Engineer: The target is 12655_t:CDS:1 from Funneliformis, possibly a single domain of it: MKVQIILLFFIAYLASESYAKQCKISCKGKNVHEIGGSGSGCYGLDPSDPFRSCEASTPGTSYEFFDDFGCKGSVVRSGQDFVVFRPPPVKAKSVKISCP

The starting binder is a minibinder: DAAINLAYELNKIIQAALAKGKSIEEIAELVQAAAKKKGFSVEFEQAKDGKLAPGDKIYVMLKDPDDDDDMPYPVAKLIIDKNGKPVLSIPNYQ

Backbone model:
């Protein structure tokens, strides 16, 4: 009885973690850059290919681009879902992605 | 300004052509002709390979002739549904 209850909680716990909110964005400059995939958090970027558009894998995904690494410094642009940025192209060192 | 206004016009053309059941090739010809009249060019970009499967995307890429960086950007995407039919997705412009 106790072993079955513990196993059920463990299975439910594992299922909860595998259903953790996950999302990613794809941003297009000269190349396509896929970012994220683990969940909400801060992701590093290569600023050498500035981009004009981003799209999210999951509706409700929002993102904030920073001018310094580790989501520090200033937010230079932000967006949600499918966005095209007016000039100039976004040049950023990190992005904070928020999964719905 | 002018590019975004054109993007809205192109998206209306795409919506009307899809409603009439036109092929992606026919839509591309209509869109490219309309863009050319305004001094712009449009390219339809597929992810890879010529065969389209459910979930595949085609990007409608607008190129401004005055942009020296040659950085076209999407004004729409077409997503292939599970029946093999394209569905239009329009970005938010920021």
């Amino acid at each position: 009885m106790k072993v079955q209850i513990i196993l059920l909680f463990f299975i439910a716990y594992l299922a909860s973690e595998s259903y953790a909110k996950q999302c990613k964005i794809s941003c297009k400059g000269k190349n396509v850059h896929e970012i994220g995939g683990s969940g909400s958090g801060c992701y590093g970027l290569d600023p050498s290919d500035p981009f004009r558009s981003c799209e999210a894998s999951t509706p409700g995904t929002s993102y904030e681009f920073f001018d310094d690494f580790g989501c520090k410094g200033s937010v230079v642009r932000s967006g949600q879902d499918f966005v095209v940025f007016r000039p100039p192209p976004v040049k950023a060192k990190s992005v904070k992605i928020s999964c719905p | 300004d002018a590019a975004i206004n054109l993007a809205y016009e192109l998206n209306k053309i795409i919506q009307a052509a899809l409603a009439k059941g036109k092929s992606i090739e026919e839509i591309a010809e209509l869109v490219q002709a309309a863009a050319k009249k305004k001094g712009f060019s449009v390219e339809f970009e597929q992810a890879k390979d010529g065969k389209l499967a459910p979930g595949d995307k085609i990007y409608v890429m607008l190129k401004d002739p005055d942009d020296d960086d040659d950085m076209p950007y999407p004004v729409a995407k077409l997503i292939i549904d599970k029946n093999g039919k394209p569905v239009l997705s329009i970005p938010n412009y920021q």

All structures and binding outcomes here are computed, not measured.

Binder Ile90, in a loop, grazes target Phe82. True or false: isoleucine 90 to glutamate costs some binding.

Analyst: False; predicted binding is retained, and the start remains the incumbent. Glutamate also just grazes Phe82, and contacts shuffle elsewhere to no net effect.

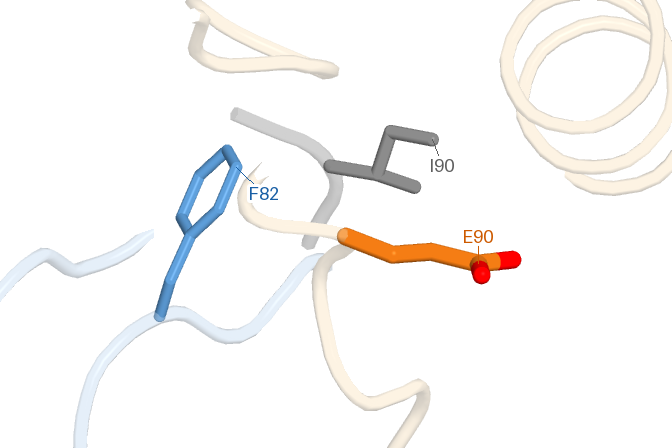
Isoleucine 90 to glutamate near target Phe82, with the old side chain gray, the new one orange and target residues blue. The close-ups each come from a single predicted structure, whose polar contacts are dashed; only those that persist from model to model count as bonds in the text.

Engineer: Binder Met61, on strand 2, rests against target Lys28. With methionine 61 to tyrosine, would the binder hold more firmly?

Analyst: No, less firmly in the prediction. Tyrosine still meets Lys28 and no contact is lost, so the cause is unclear; a rigid ring may fit less well than flexible methionine.

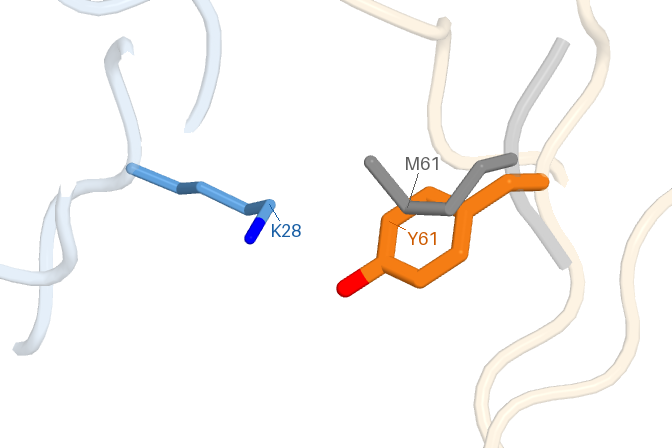
Methionine 61 to tyrosine beside target Lys28.

Engineer: Binder Tyr93, on strand 5, lies against target Val84. Can the tyrosine 93 to phenylalanine variant out-bind the incumbent?

Analyst: Yes, it is predicted to, and becomes the incumbent. The ring still touches Val84, whose hydrocarbon side chain probably favors a partner without a polar hydroxyl.

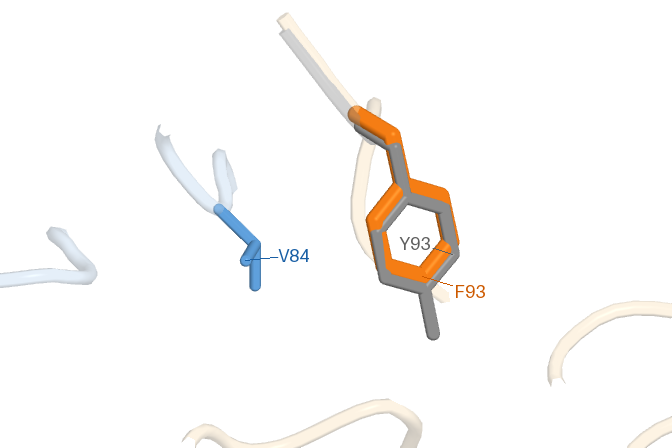
Tyrosine 93 to phenylalanine beside target Val84.

Engineer: Next door, binder Gln94 touches target Val83 and makes backbone hydrogen bonds with target Val84 and Arg86. Would you expect glutamine 94 to leucine to help?

Analyst: Yes, it is expected to help, and we carry it forward. Leucine keeps those contacts and also reaches target Phe85. A nonpolar side chain likely suits the greasy Val83 and Phe85 better than an amide.

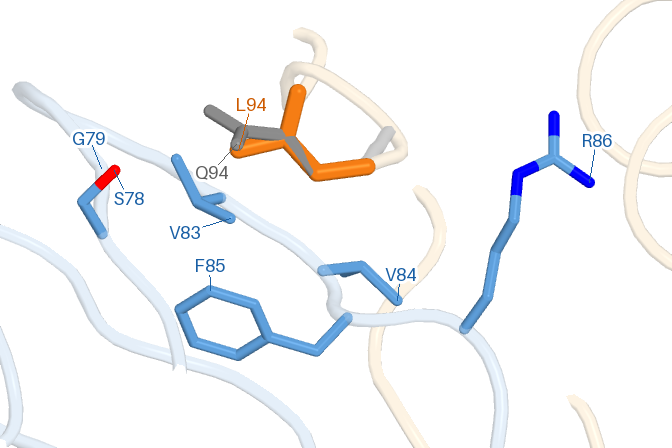
Glutamine 94 to leucine, with target Val83, Val84, Phe85 and Arg86.

Engineer: Binder Tyr73, on strand 3, sits against target Arg52 and Val84. If built, would tyrosine 73 to phenylalanine beat the incumbent?

Analyst: Most likely yes, by the prediction, so this edit is kept too. Both contacts persist. Shedding the hydroxyl plausibly eases burial against valine and the arginine's hydrocarbon stem.

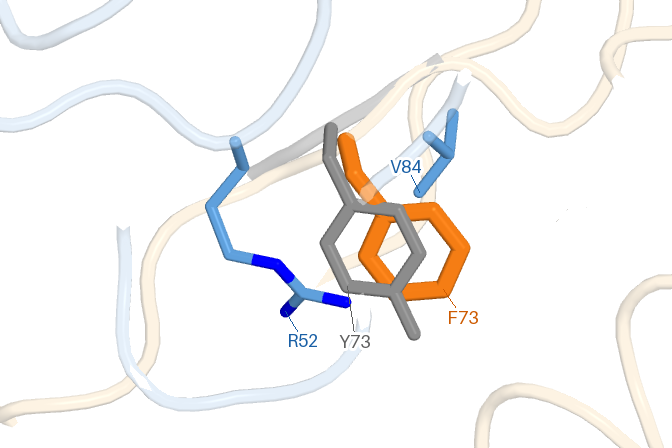
Tyrosine 73 to phenylalanine beside target Arg52 and Val84.

Engineer: Binder Met71, in a loop, nestles among target Gly29, Phe51, Arg52 and Pro89. True or false: methionine 71 to isoleucine costs binding.

Analyst: False; computed binding holds level, and the incumbent stays. The shorter isoleucine misses Phe51 but keeps the others, which apparently suffices.

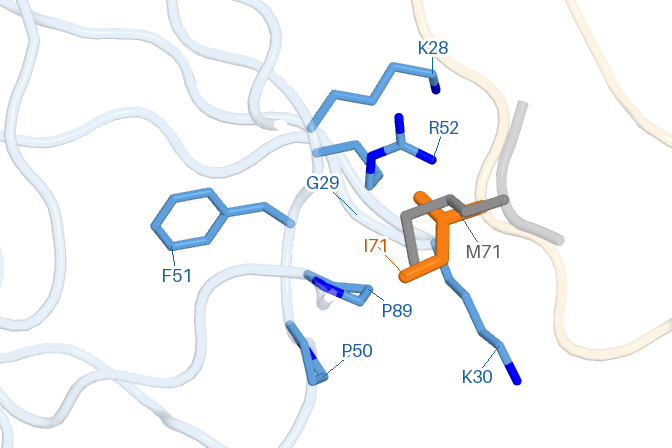
Methionine 71 to isoleucine among target Gly29, Phe51, Arg52 and Pro89.

Engineer: Binder Phe93 covers target Val84. Would phenylalanine 93 to arginine give a firmer hold?

Analyst: No, the predicted hold is far weaker. No reliable bound arrangement emerges, so its contacts are unknown. A positive charge probably suits neither nonpolar Val84 nor the target's nearby Arg86.

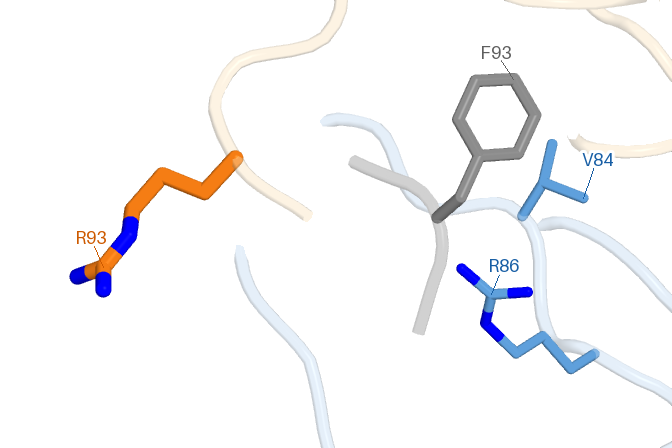
Phenylalanine 93 to arginine, overlaid on the earlier pose, with target Val84 and Arg86.

Engineer: Binder Glu45, on strand 1, only brushes target Lys28. Can glutamate 45 to aspartate out-bind the incumbent?

Analyst: No, the predictions tie, so we keep glutamate. The shorter acid has no lasting target contact, suggesting the original one contributed little.

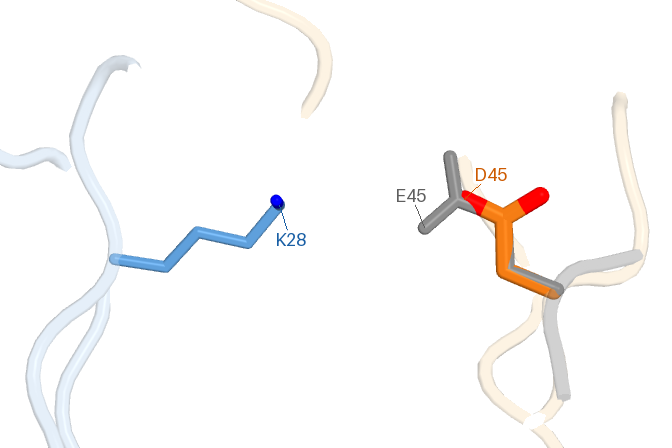
Glutamate 45 to aspartate near target Lys28.

Engineer: Binder Gln46, in a loop, makes no consistent target contact. Would you expect glutamine 46 to leucine to aid engagement?

Analyst: No, modelled engagement seems unaffected, and the incumbent stands. Leucine also stays clear of the target, leaving it no surface to bury there.

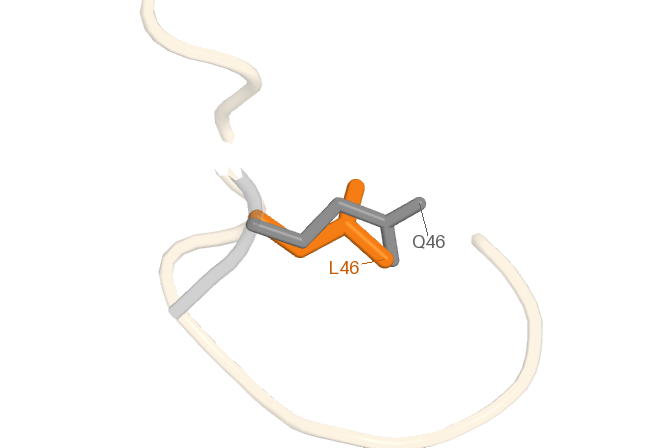
Glutamine 46 to leucine, with no target residue close enough to draw.

Engineer: Binder Tyr59, on strand 2, leans on target Glu55 and hydrogen-bonds to it. Would a tyrosine 59 to serine variant beat the incumbent?

Analyst: Probably not; it is predicted to fall short. Serine loses both interactions. It has a hydroxyl, but presumably lacks the reach and packing surface of the ring.

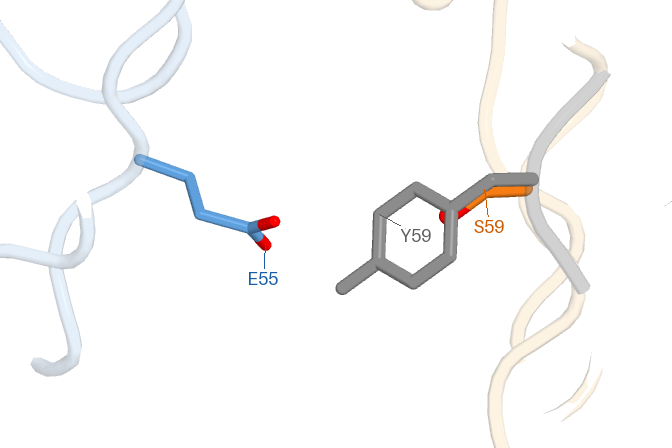
Tyrosine 59 to serine near target Glu55.

Engineer: Binder Ala76, on strand 3, lightly touches target Phe82. True or false: alanine 76 to isoleucine costs binding.

Analyst: True, and the predicted loss is large. Isoleucine still only skims Phe82, while binder Met71 loses target Pro89, binder Pro74 loses target Val84, and new contacts form elsewhere. The added bulk may disturb how the binder sits.

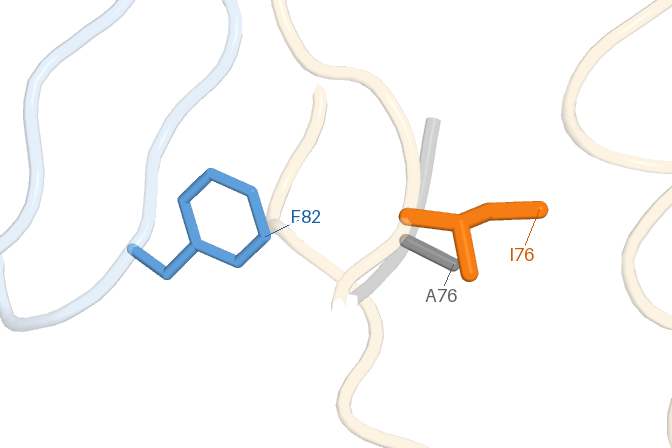
Alanine 76 to isoleucine near target Phe82, with the old binder overlaid on the new pose.

Engineer: Back to binder Tyr59, with its packing and hydrogen bond to target Glu55. Would tyrosine 59 to lysine hold the target more firmly?

Analyst: No, less firmly, as modelled. Lysine forms a salt bridge with Glu55, but binder Lys57 loses its own, and binder Met71 shifts off target Arg52 and Pro89. The lysines may compete, and as with serine, the ring's packing is gone.

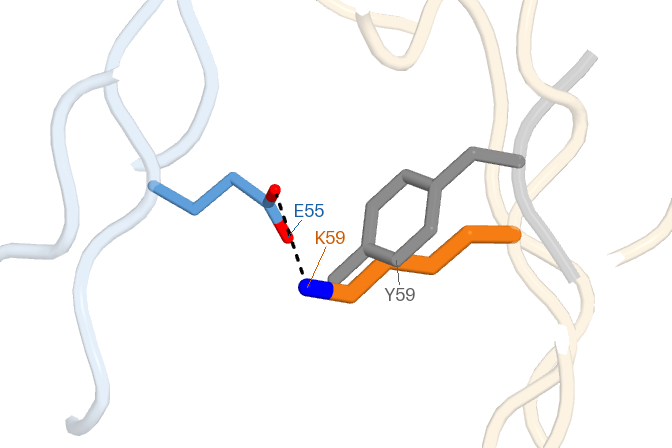
Tyrosine 59 to lysine beside target Glu55.

Engineer: Binder Asp1, at the chain's tip, grazes target Arg86. Can aspartate 1 to serine out-bind the incumbent?

Analyst: No, it is a computed tie and is not kept. Serine grazes Arg86 too, so the charge seems to matter little.

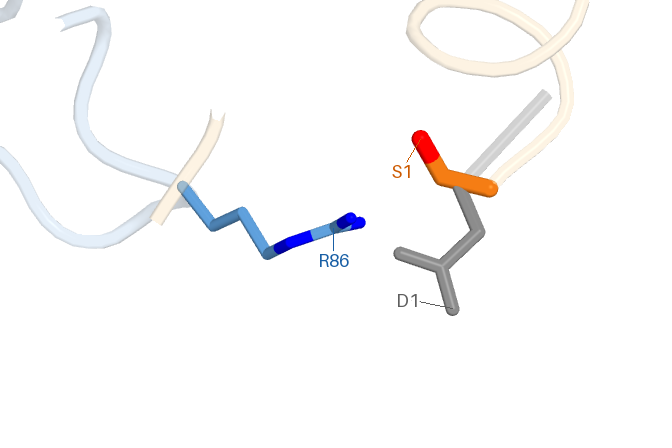
Aspartate 1 to serine near target Arg86.

Engineer: Binder Asp70, in a loop, forms a salt bridge with target Arg52. Would you expect aspartate 70 to tryptophan to help?

Analyst: No, it is predicted to hinder binding severely. Tryptophan finds no stable target contact, and binder Lys57, Met61 and Met71 lose target Glu55, Lys28 and Pro89, respectively. The bulky ring may upset the loop and shift the binder.

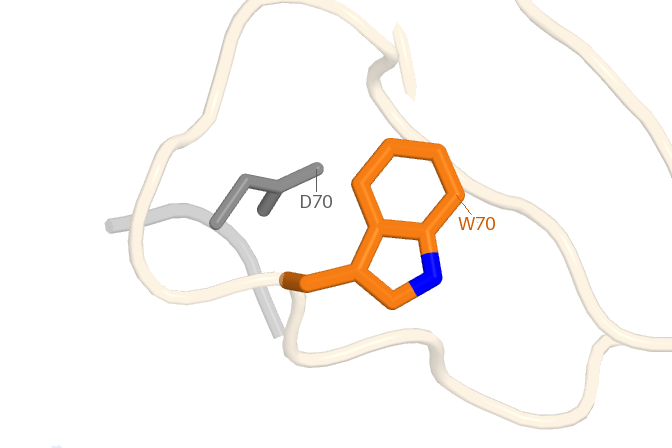
Aspartate 70 to tryptophan, with the old binder overlaid on the new pose and no target residue close enough to draw.

Engineer: Binder Leu94 lies against target Val83 and Phe85, its backbone bonded to target Val84 and Arg86. Would a leucine 94 to isoleucine variant beat the incumbent?

Analyst: Probably not; they are predicted to be even, so leucine stays. Every contact survives, suggesting that nonpolar character matters more than branching.

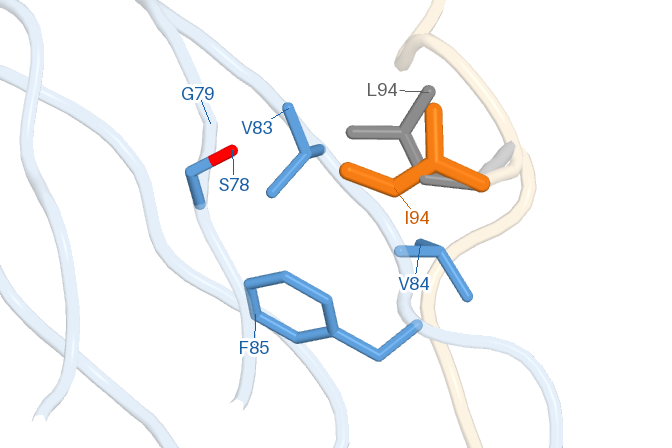
Leucine 94 to isoleucine, with target Val83, Val84 and Phe85.

Engineer: Binder Phe73 rests on target Arg52 and Val84. True or false: phenylalanine 73 to isoleucine costs binding.

Analyst: False; predicted binding is retained, though without a gain we keep phenylalanine. Isoleucine reaches both partners, so the site seems to want a nonpolar group, aromatic or not.

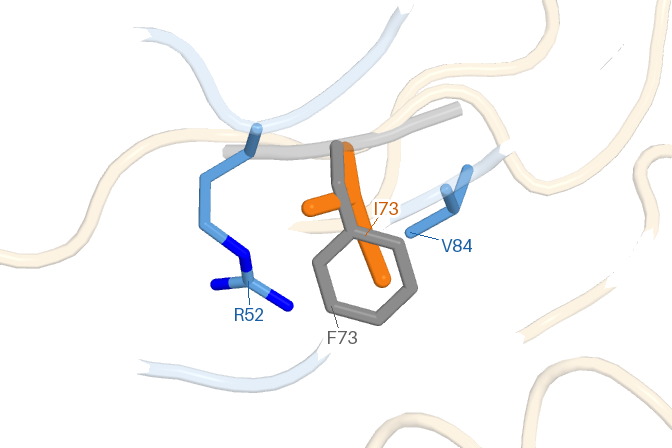
Phenylalanine 73 to isoleucine beside target Arg52 and Val84.

Engineer: Consider binder Asp70 again, paired with target Arg52. Would aspartate 70 to glutamate tighten the hold?

Analyst: No, the modelled hold is about as firm, and aspartate stays. Glutamate loses the salt bridge at no evident cost. Tryptophan's penalty therefore probably comes from its bulk or greasiness rather than that missing bridge.

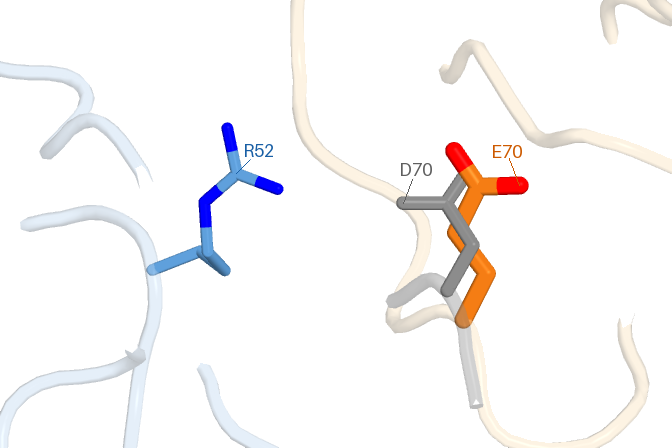
Aspartate 70 to glutamate near target Arg52.

Engineer: Binder Ile90 skims target Phe82. Can isoleucine 90 to valine out-bind the incumbent?

Analyst: No, they tie in the prediction, and isoleucine stays. Valine makes the same glancing contact as glutamate, so this position appears tolerant.

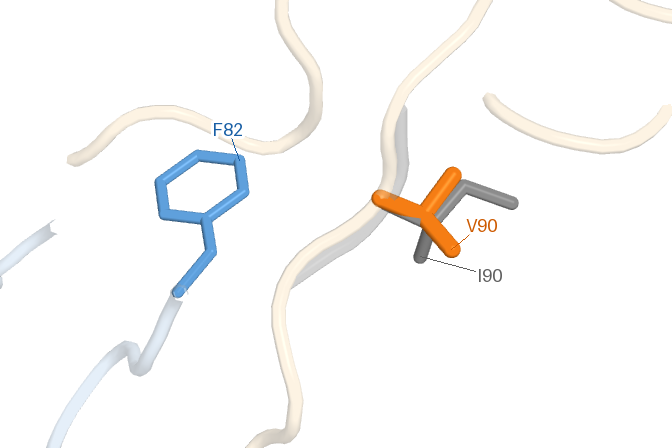
Isoleucine 90 to valine near target Phe82.

Engineer: Which design comes out best overall?

Analyst: The one combining tyrosine 93 to phenylalanine, glutamine 94 to leucine and tyrosine 73 to phenylalanine. It is predicted to bind far better than the start, with a confidently modelled interface: DAAINLAYELNKIIQAALAKGKSIEEIAELVQAAAKKKGFSVEFEQAKDGKLAPGDKIYVMLKDPDDDDDMPFPVAKLIIDKNGKPVLSIPNFL

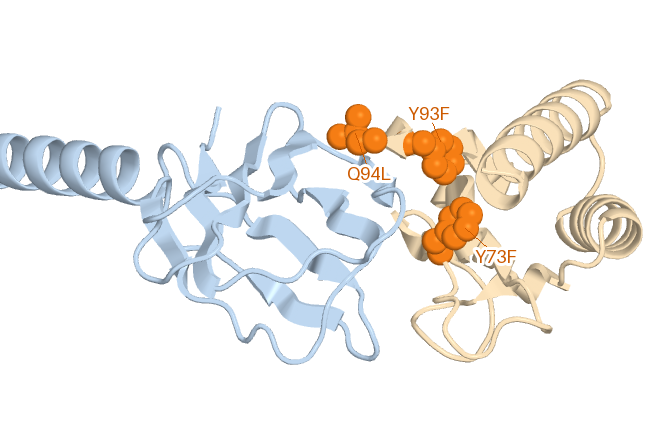
The final complex, with the target pale blue, the binder pale orange and side chains that differ from the start as orange spheres.

Engineer: What does this target want from a binder?

Analyst: The predictions favor backbone pairing of binder Asn92 and Leu94 with target Phe82, Val84 and Arg86, surrounded by nonpolar side chains. On the binder, that means phenylalanine at 93, leucine or isoleucine at 94, and phenylalanine or isoleucine at 73. Binder Pro74 and Pro91 also cover that target strand, though neither is varied here.

Elsewhere on the binder, they favor methionine or isoleucine at 71, methionine at 61 against target Lys28, and tyrosine at 59 against target Glu55, which also pairs with binder Lys57 and Lys77. Binder positions 1, 45, 46 and 90 tolerate the edits tried.

They disfavor arginine at 93, isoleucine's bulk at 76 and tryptophan at 70 most strongly, followed by tyrosine at 61 and serine or lysine at 59.